# Editing a minibinder against a DUF6984 protein

The target was a DUF6984 domain-containing protein from Gammaproteobacteria.

Target sequence: MRSPSSKEVQILSLLLKKAGLDFCATTLEVEPMNDGRMGSLKIGKNHELRSFGSQVAEEQYTDNDGVPFIASLYLDKEGMPYELDIWKVDFSETEVLNGNS

Starting binder: NSFKEENERRVKELNAMLYILVVEFEGKPKEAIQEYVEKIKKLIGKIVFEEYIKQGFIRKYTRKAAASKNPALAEGLLEVVAVLEAQ

Modelled complex:
């Protein structure tokens, strides 16, 4: 687990606000998923012991290569942040999340 | 164009069709959903998936099925997931 990067914080903070949730993105612990470097994250400890509950927010972004991606915030069944899903429409690496930005 | 390029085009087409299913079919009747799902299943049969892409589709659409308030849409999405898992 690690702290989120600056760009990850920006995306998570927007989604938390859209969902009306009072979590601070900088205090979340994250772990990258094996998704071809699109940038999806597991959120919080014991992810394997927790279950998907709901999608509570999403937002569309345009990556540096001009290709759109959708960021979605998921909660577990207890209502805690669970996953950040990054879904780039051509499945390429998400440059804004993997570069020196 | 190579087989790789045609296969990549089909993966992008699959992504677009699944996006439409999720966004536009939440309020549709079962028969319309089933007809569209059959088109998606036929397209999947033409694709050779890289494992991380297949797992990405499975994860995303399993979650969309769980979030859907339309039982027929949820069932259709899980049917698509089952076909992907069989690849």
């Amino acid at each position: 687990m690690r702290s989120p990067s600056s760009k990850e914080v920006q995306i998570l903070s927007l989604l938390l606000k859209k969902a009306g949730l009072d979590f601070c993105a900088t205090t979340l612990e994250v772990e990258p998923m094996n998704d071809g470097r699109m940038g999806s994250l597991k959120i919080g400890k014991n992810h394997e012991l927790r279950s998907f509950g709901s999608q509570v927010a999403e937002e569309q972004y345009t990556d540096n290569d001009g290709v759109p991606f959708i960021a979605s915030l998921y909660l577990d069944k207890e209502g805690m942040p669970y996953e950040l899903d990054i879904w780039k429409v051509d499945f390429s690496e998400t440059e804004v999340l993997n570069g020196n930005s | 164009n190579s087989f790789k390029e045609e296969n990549e085009r089909r993966v992008k087409e699959l992504n677009a069709m699944l996006y439409i299913l999720v966004v536009e079919f939440e309020g549709k009747p079962k028969e319309a959903i089933q007809e569209y799902v059959e088109k998606i299943k036929k397209l999947i049969g033409k694709i050779v998936f890289e494992e991380y892409i297949k797992q990405g589709f499975i994860r995303k659409y399993t979650r969309k099925a769980a979030a859907s308030k339309n039982p027929a849409l949820a069932e259709g999405l899980l049917e698509v997931v089952a076909v992907l898992e069989a690849q």

All structures and binding effects described here were computed, not measured.

## 1. p.Glu6Leu and p.Gly56Asp

In the starting binder, the first template, Glu6 on helix 1 made no steady contact, while Gly56 on helix 3 grazed target Trp87. For this binder, the edits were predicted to help binding, and the mutant became the template.

Leu6 stayed out of contact, and Asp56 settled against target Asp35 despite their like charges. Binder Lys60 and Lys64 gained hydrogen bonds to the target's Ile86 backbone and Ser72, respectively, perhaps outweighing that repulsion.

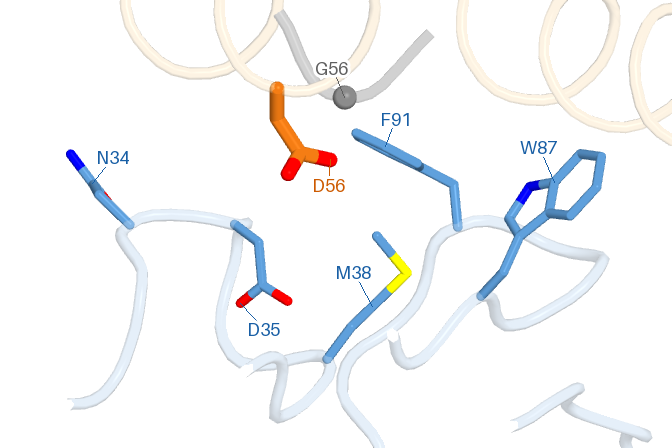
Binder p.Gly56Asp, with the old residue gray, the new one orange, and target residues including Asp35 and Trp87 blue. The close-ups each come from a single predicted structure, whose polar contacts are dashed; the text counts only contacts that most of the models share.

## 2. p.Arg59Val and p.Ala66Ser

On helix 3, binder Arg59 touched target Met33 and formed salt bridges with Glu83 and Asp85; binder Ala66 rested on target Phe52. For this mutant, predicted affinity fell relative to the template.

Val59 held no contact and Ser66 only brushed the phenylalanine. Losing the salt bridges probably mattered, although neither edit was tested alone.

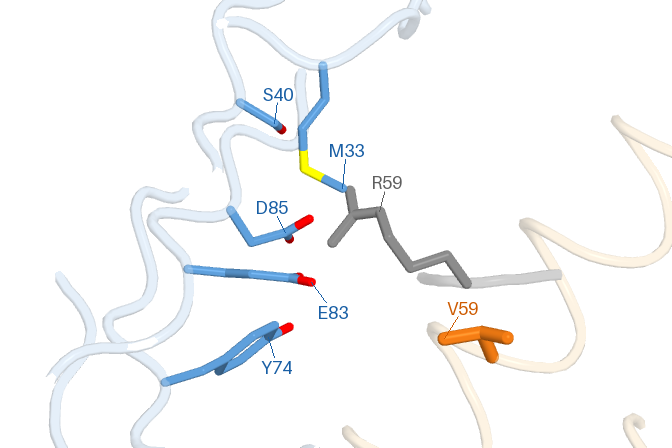
Binder p.Arg59Val beside target Met33, Glu83 and Asp85.

## 3. p.Tyr52Glu and p.Thr62Ser

Binder Tyr52 lay against target Asn34, while Thr62, also on helix 3, had no steady partner. Relative to the template, the edits seemed to disfavor complex formation in the model.

Neither new residue engaged the target. Helix 1 gained contacts, but helix 3 lost packing against target Asp35 and Phe91, possibly because another negative charge was unwelcome near the Asp35 loop.

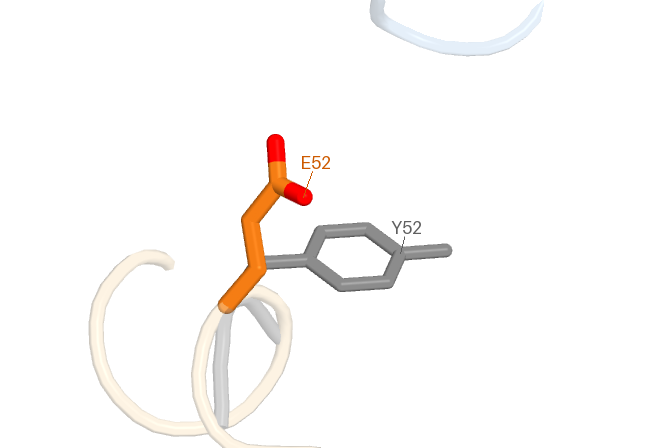
Binder p.Tyr52Glu, with the old binder overlaid on the new pose and no target residue near enough to draw.

## 4. p.Tyr52Glu and p.Leu77Ile

Binder Tyr52, the partner of target Asn34, now changed alongside Leu77, which sat off the interface on helix 4. The pair appeared detrimental to predicted binding.

Neither replacement made contact, and the same helix 3 packing disappeared. The repetition pointed to the shared edit, p.Tyr52Glu, as the likely cause.

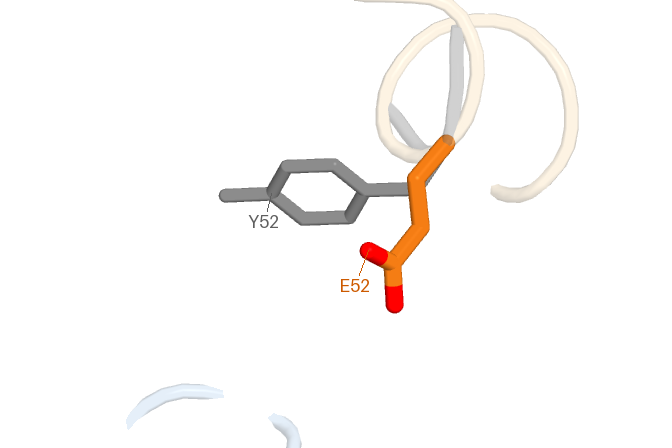
Binder p.Tyr52Glu, with the old binder superposed on the new pose and no target residue within drawing range.

## 5. p.Leu18Pro and p.Gln34Glu

Binder Leu18 on helix 1 skimmed target Trp87; binder Gln34 on helix 2 had no lasting contact. In this model, the edits appeared to leave the binder worse at binding.

Pro18 packed against the tryptophan and Glu34 remained free, but binder Asn15 lost its hydrogen bond to the target's Val89 backbone. Proline, which cannot donate a helical hydrogen bond, may have distorted helix 1.

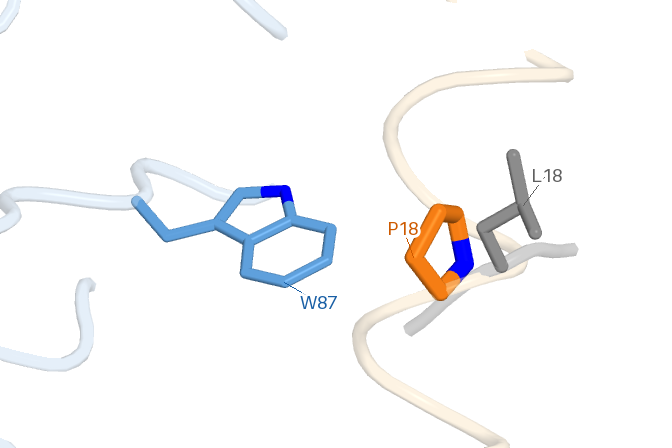
Binder p.Leu18Pro next to target Trp87.

## 6. p.Val22Leu and p.Ala66Leu

Binder Val22 on helix 1 and Ala66 on helix 3 touched target Trp87 and Phe52, respectively. For this binder, the edits were predicted to hinder binding greatly.

Both leucines kept those partners, so the contacts did not explain the drop. Crowding was one possibility.

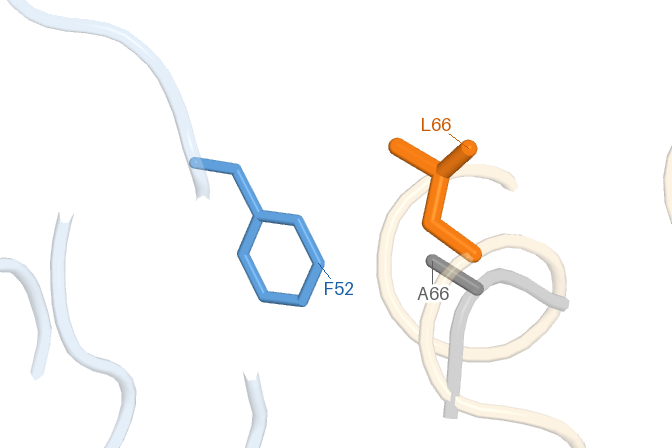
Binder p.Ala66Leu next to target Phe52.

## 7. p.Asp56Gly and p.Tyr61Trp

On helix 3, binder Asp56 and Tyr61 met target Asp35 and Trp87, respectively. For this mutant, computed affinity fell below the template's.

Trp61 kept its partner, while Gly56 had none. Binder Val22 left target Trp87, and binder Arg59 left target Met33 and Glu83, suggesting that the helices had shifted unfavorably.

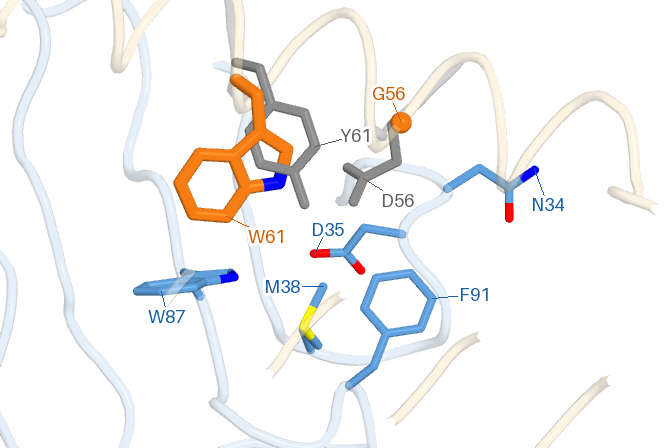
Binder p.Asp56Gly and p.Tyr61Trp with target Asp35, Trp87 and Phe91.

## 8. p.Asn15Met and p.Tyr52His

Binder Asn15 on helix 1 hydrogen-bonded to target Trp87 and the backbone of Lys88 and Val89, and leaned on Phe91. Binder Tyr52 touched target Asn34. Relative to the template, the edits seemed to strongly disfavor modelled complex formation.

No reliable pose emerged. Methionine's side chain cannot reproduce the amide's hydrogen bonds, a plausible contributor.

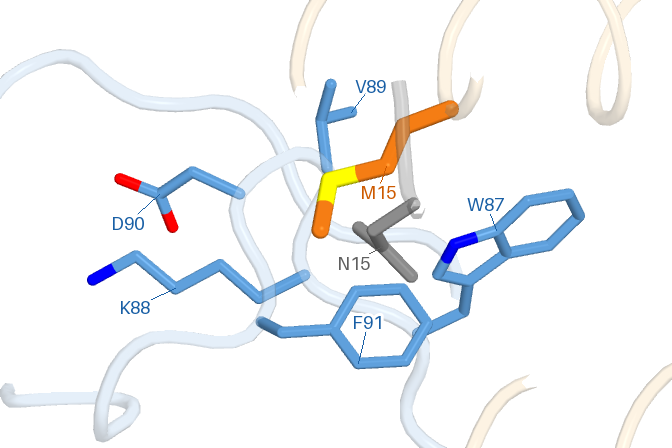
Binder p.Asn15Met with target Trp87 through Phe91.

## 9. p.Asn15Tyr, p.Tyr52Leu and p.Arg59Trp

The old residues supplied, in turn, hydrogen bonds around target Trp87, packing against Asn34, and salt bridges to Glu83 and Asp85. The edits appeared highly detrimental to predicted binding.

The binder could not be placed confidently. Bulky aromatic rings may have disrupted both polar sites at once.

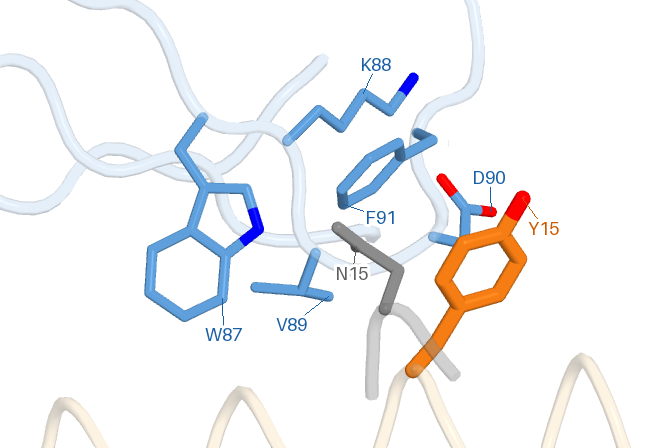
Binder p.Asn15Tyr with target Trp87 through Phe91.

## 10. p.Gly27Asp, p.Asp56Gly and p.Thr62Ser

Binder Gly27, in a loop, and Thr62 lacked steady contacts, while Asp56 adjoined target Asp35. In this model, the edits appeared to leave the binder much worse at binding.

The pose was too uncertain to explain why. Restoring Gly56 again accompanied a loss, but removing a flexible loop glycine could also have strained the fold.

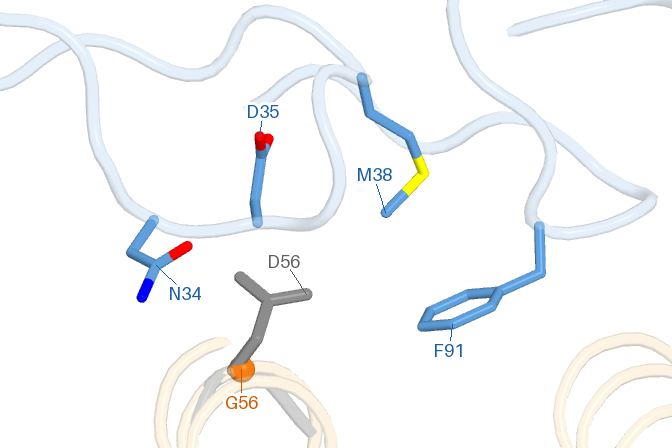
Binder p.Asp56Gly, overlaid on the template's pose, near target Asn34 and Asp35.

## 11. p.Tyr52Asp, p.Phe57Leu and p.Ser68Ala

Binder Tyr52 and Phe57 on helix 3 contacted target Asn34 and Phe91, respectively; the binder's loop residue Ser68 was unengaged. For this binder, the edits were predicted to hinder binding severely.

Asp52 and Ala68 made no contact, and Leu57 switched to target Trp87. Helix 3 lost the same packing as with Glu52, again suggesting that an acid suited position 52 poorly.

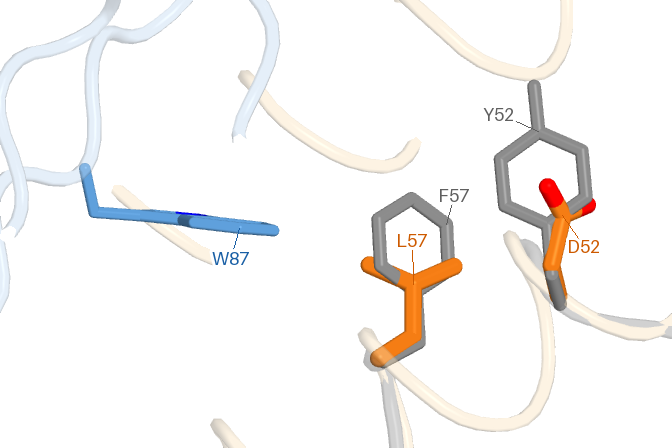
Binder p.Phe57Leu and p.Tyr52Asp with target Trp87, the old binder overlaid on the new pose.

## 12. p.Asn15Asp, p.Arg63Gln and p.Ala67Arg

Binder Asn15 bonded around target Trp87. On helix 3, Arg63 lay against target Phe52 and Tyr74 and paired with Glu83, while binder Ala67 touched target Gln55. For this mutant, expected affinity fell far below the template's.

There was no trustworthy pose. Aspartate lacks asparagine's side-chain hydrogen-bond donor, and glutamine lacks arginine's charge; either could have contributed.

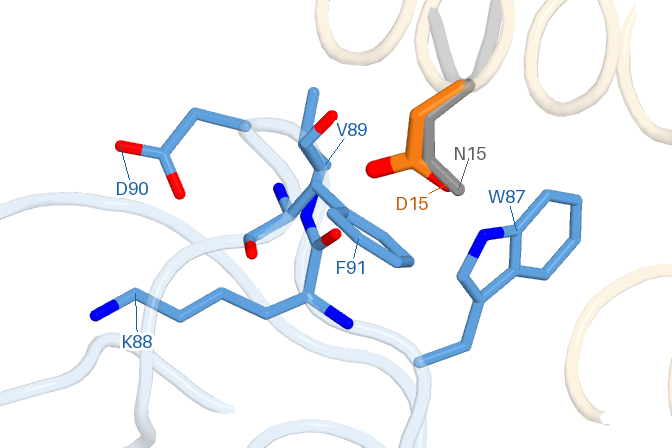
Binder p.Asn15Asp, placed in the template's pose, beside target Trp87 through Phe91.

## 13. p.Leu18Gln, p.Arg63Glu and p.Lys64Arg

Binder Leu18 grazed target Trp87, and binder Arg63 paired with target Glu83. Neighboring Lys64 formed a salt bridge with target Glu58, hydrogen-bonded to Gln55 and Ser72, and touched Trp87. Relative to the template, the edits seemed to heavily disfavor computed complex formation.

The mutant's placement was unresolved. Reversing the charge at position 63 probably turned attraction to target Glu83 into repulsion.

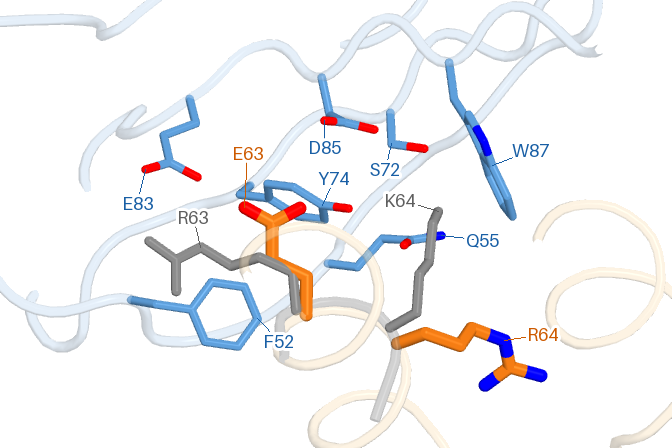
Binder p.Lys64Arg and p.Arg63Glu, laid onto the template's pose, with target Gln55, Tyr74 and Glu83.

## 14. p.Lys12Arg, p.Leu18Met and p.Leu77Ile

On helix 1, binder Lys12 brushed target Asp90 and Phe91, and binder Leu18 brushed target Trp87. Binder Leu77 had no contact. The edits appeared highly beneficial to predicted binding, and this mutant became the template.

Arg12 now packed against target Phe91 and Met18 against target Trp87, while Ile77 stayed uninvolved. The close like-charge approach between binder Asp56 and target Asp35 also disappeared. Longer side chains may have covered the aromatic rings better, though no edit was isolated.

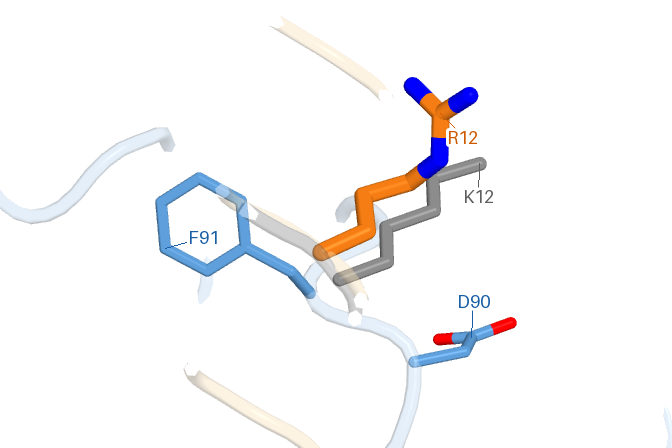
Binder p.Lys12Arg beside target Asp90 and Phe91.

## 15. p.Asp56Glu and p.Arg59Tyr

Binder Asp56 rested on target Asp35, and binder Arg59 engaged target Met33, Glu83 and Asp85. In this model, the edits appeared to leave the binder far worse at binding.

Glu56 brought the like charges close again, and Tyr59 offered a hydrogen bond and packing with target Glu83 in place of salt bridges. Binder Arg12 and Tyr52 also lost their contacts. Poorer charge matching was a likely reason.

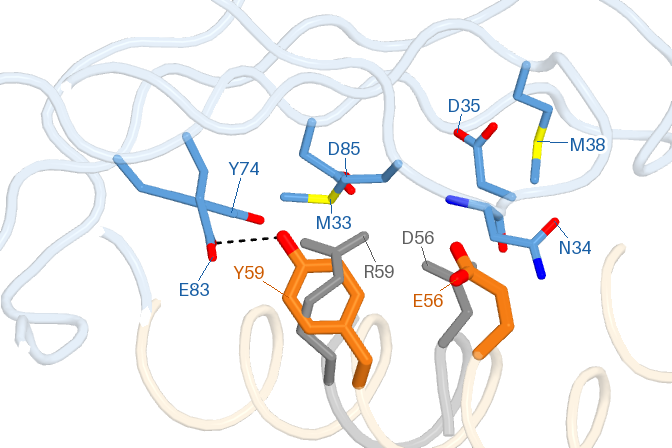
Binder p.Arg59Tyr and p.Asp56Glu with target Asp35, Glu83 and Asp85.

## 16. p.Asn15Ser, p.Met18Leu and p.Asp56Ser

Binder Asn15 bonded to target Trp87, Lys88 and Val89, while binder Met18 and Asp56 touched target Trp87 and Asp35, respectively. For this binder, the edits were predicted to hinder binding sharply.

Ser15 missed the bond to target Lys88, Leu18 scarcely reached the tryptophan, and binder Val11 and Arg12 left target Phe91. A looser helix 1 apparently outweighed the gains, which included a hydrogen bond from Ser56 to the target's Asn34 backbone.

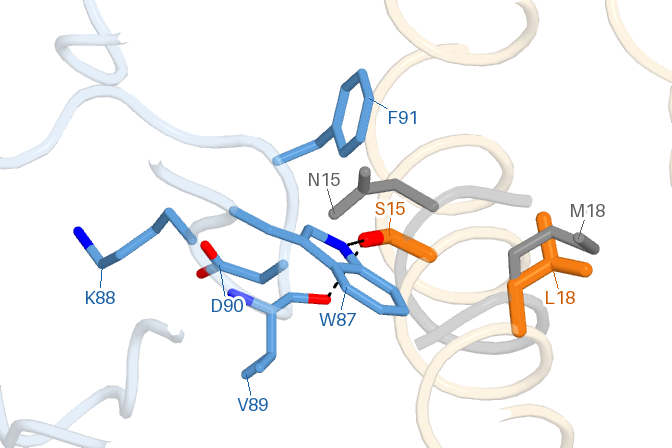
Binder p.Asn15Ser and p.Met18Leu with target Trp87 through Phe91.

## The final design

Mutant 14 was the best overall, with a confidently modelled interface and far better predicted binding than the start. It carried p.Glu6Leu, p.Lys12Arg, p.Leu18Met, p.Gly56Asp and p.Leu77Ile.

Final binder: NSFKELNERRVRELNAMMYILVVEFEGKPKEAIQEYVEKIKKLIGKIVFEEYIKQDFIRKYTRKAAASKNPALAEGILEVVAVLEAQ

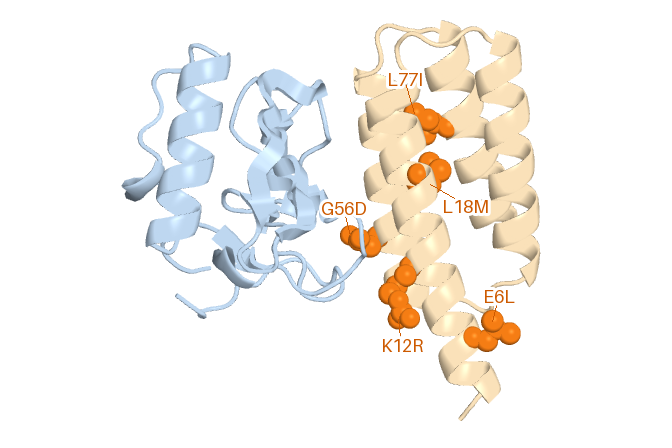
The final complex, with the target pale blue, the binder pale orange, and side chains changed from the start as orange spheres.

## What the target wanted

The predictions favored covering target Trp87 and Phe91 with nonpolar or long side chains: binder Met18, Tyr19, Val22 and Tyr61 on the former, and Val11, Arg12, Ile53 and Phe57 on the latter. Among these, the amide of binder Asn15 bonded to the target's backbone, and every mutant replacing it fared far worse.

They also favored positive charges at binder positions 59, 60, 63 and 64, facing target Glu58, Glu83 and Asp85, together with binder Tyr52, Asp56 and a small Ala66.

Because edits always came in groups, individual effects remained inferences. With that caveat, the predictions argued against acids at binder positions 52 or 63, neutral residues at 59, proline at 18, and enlarging 22 and 66 together.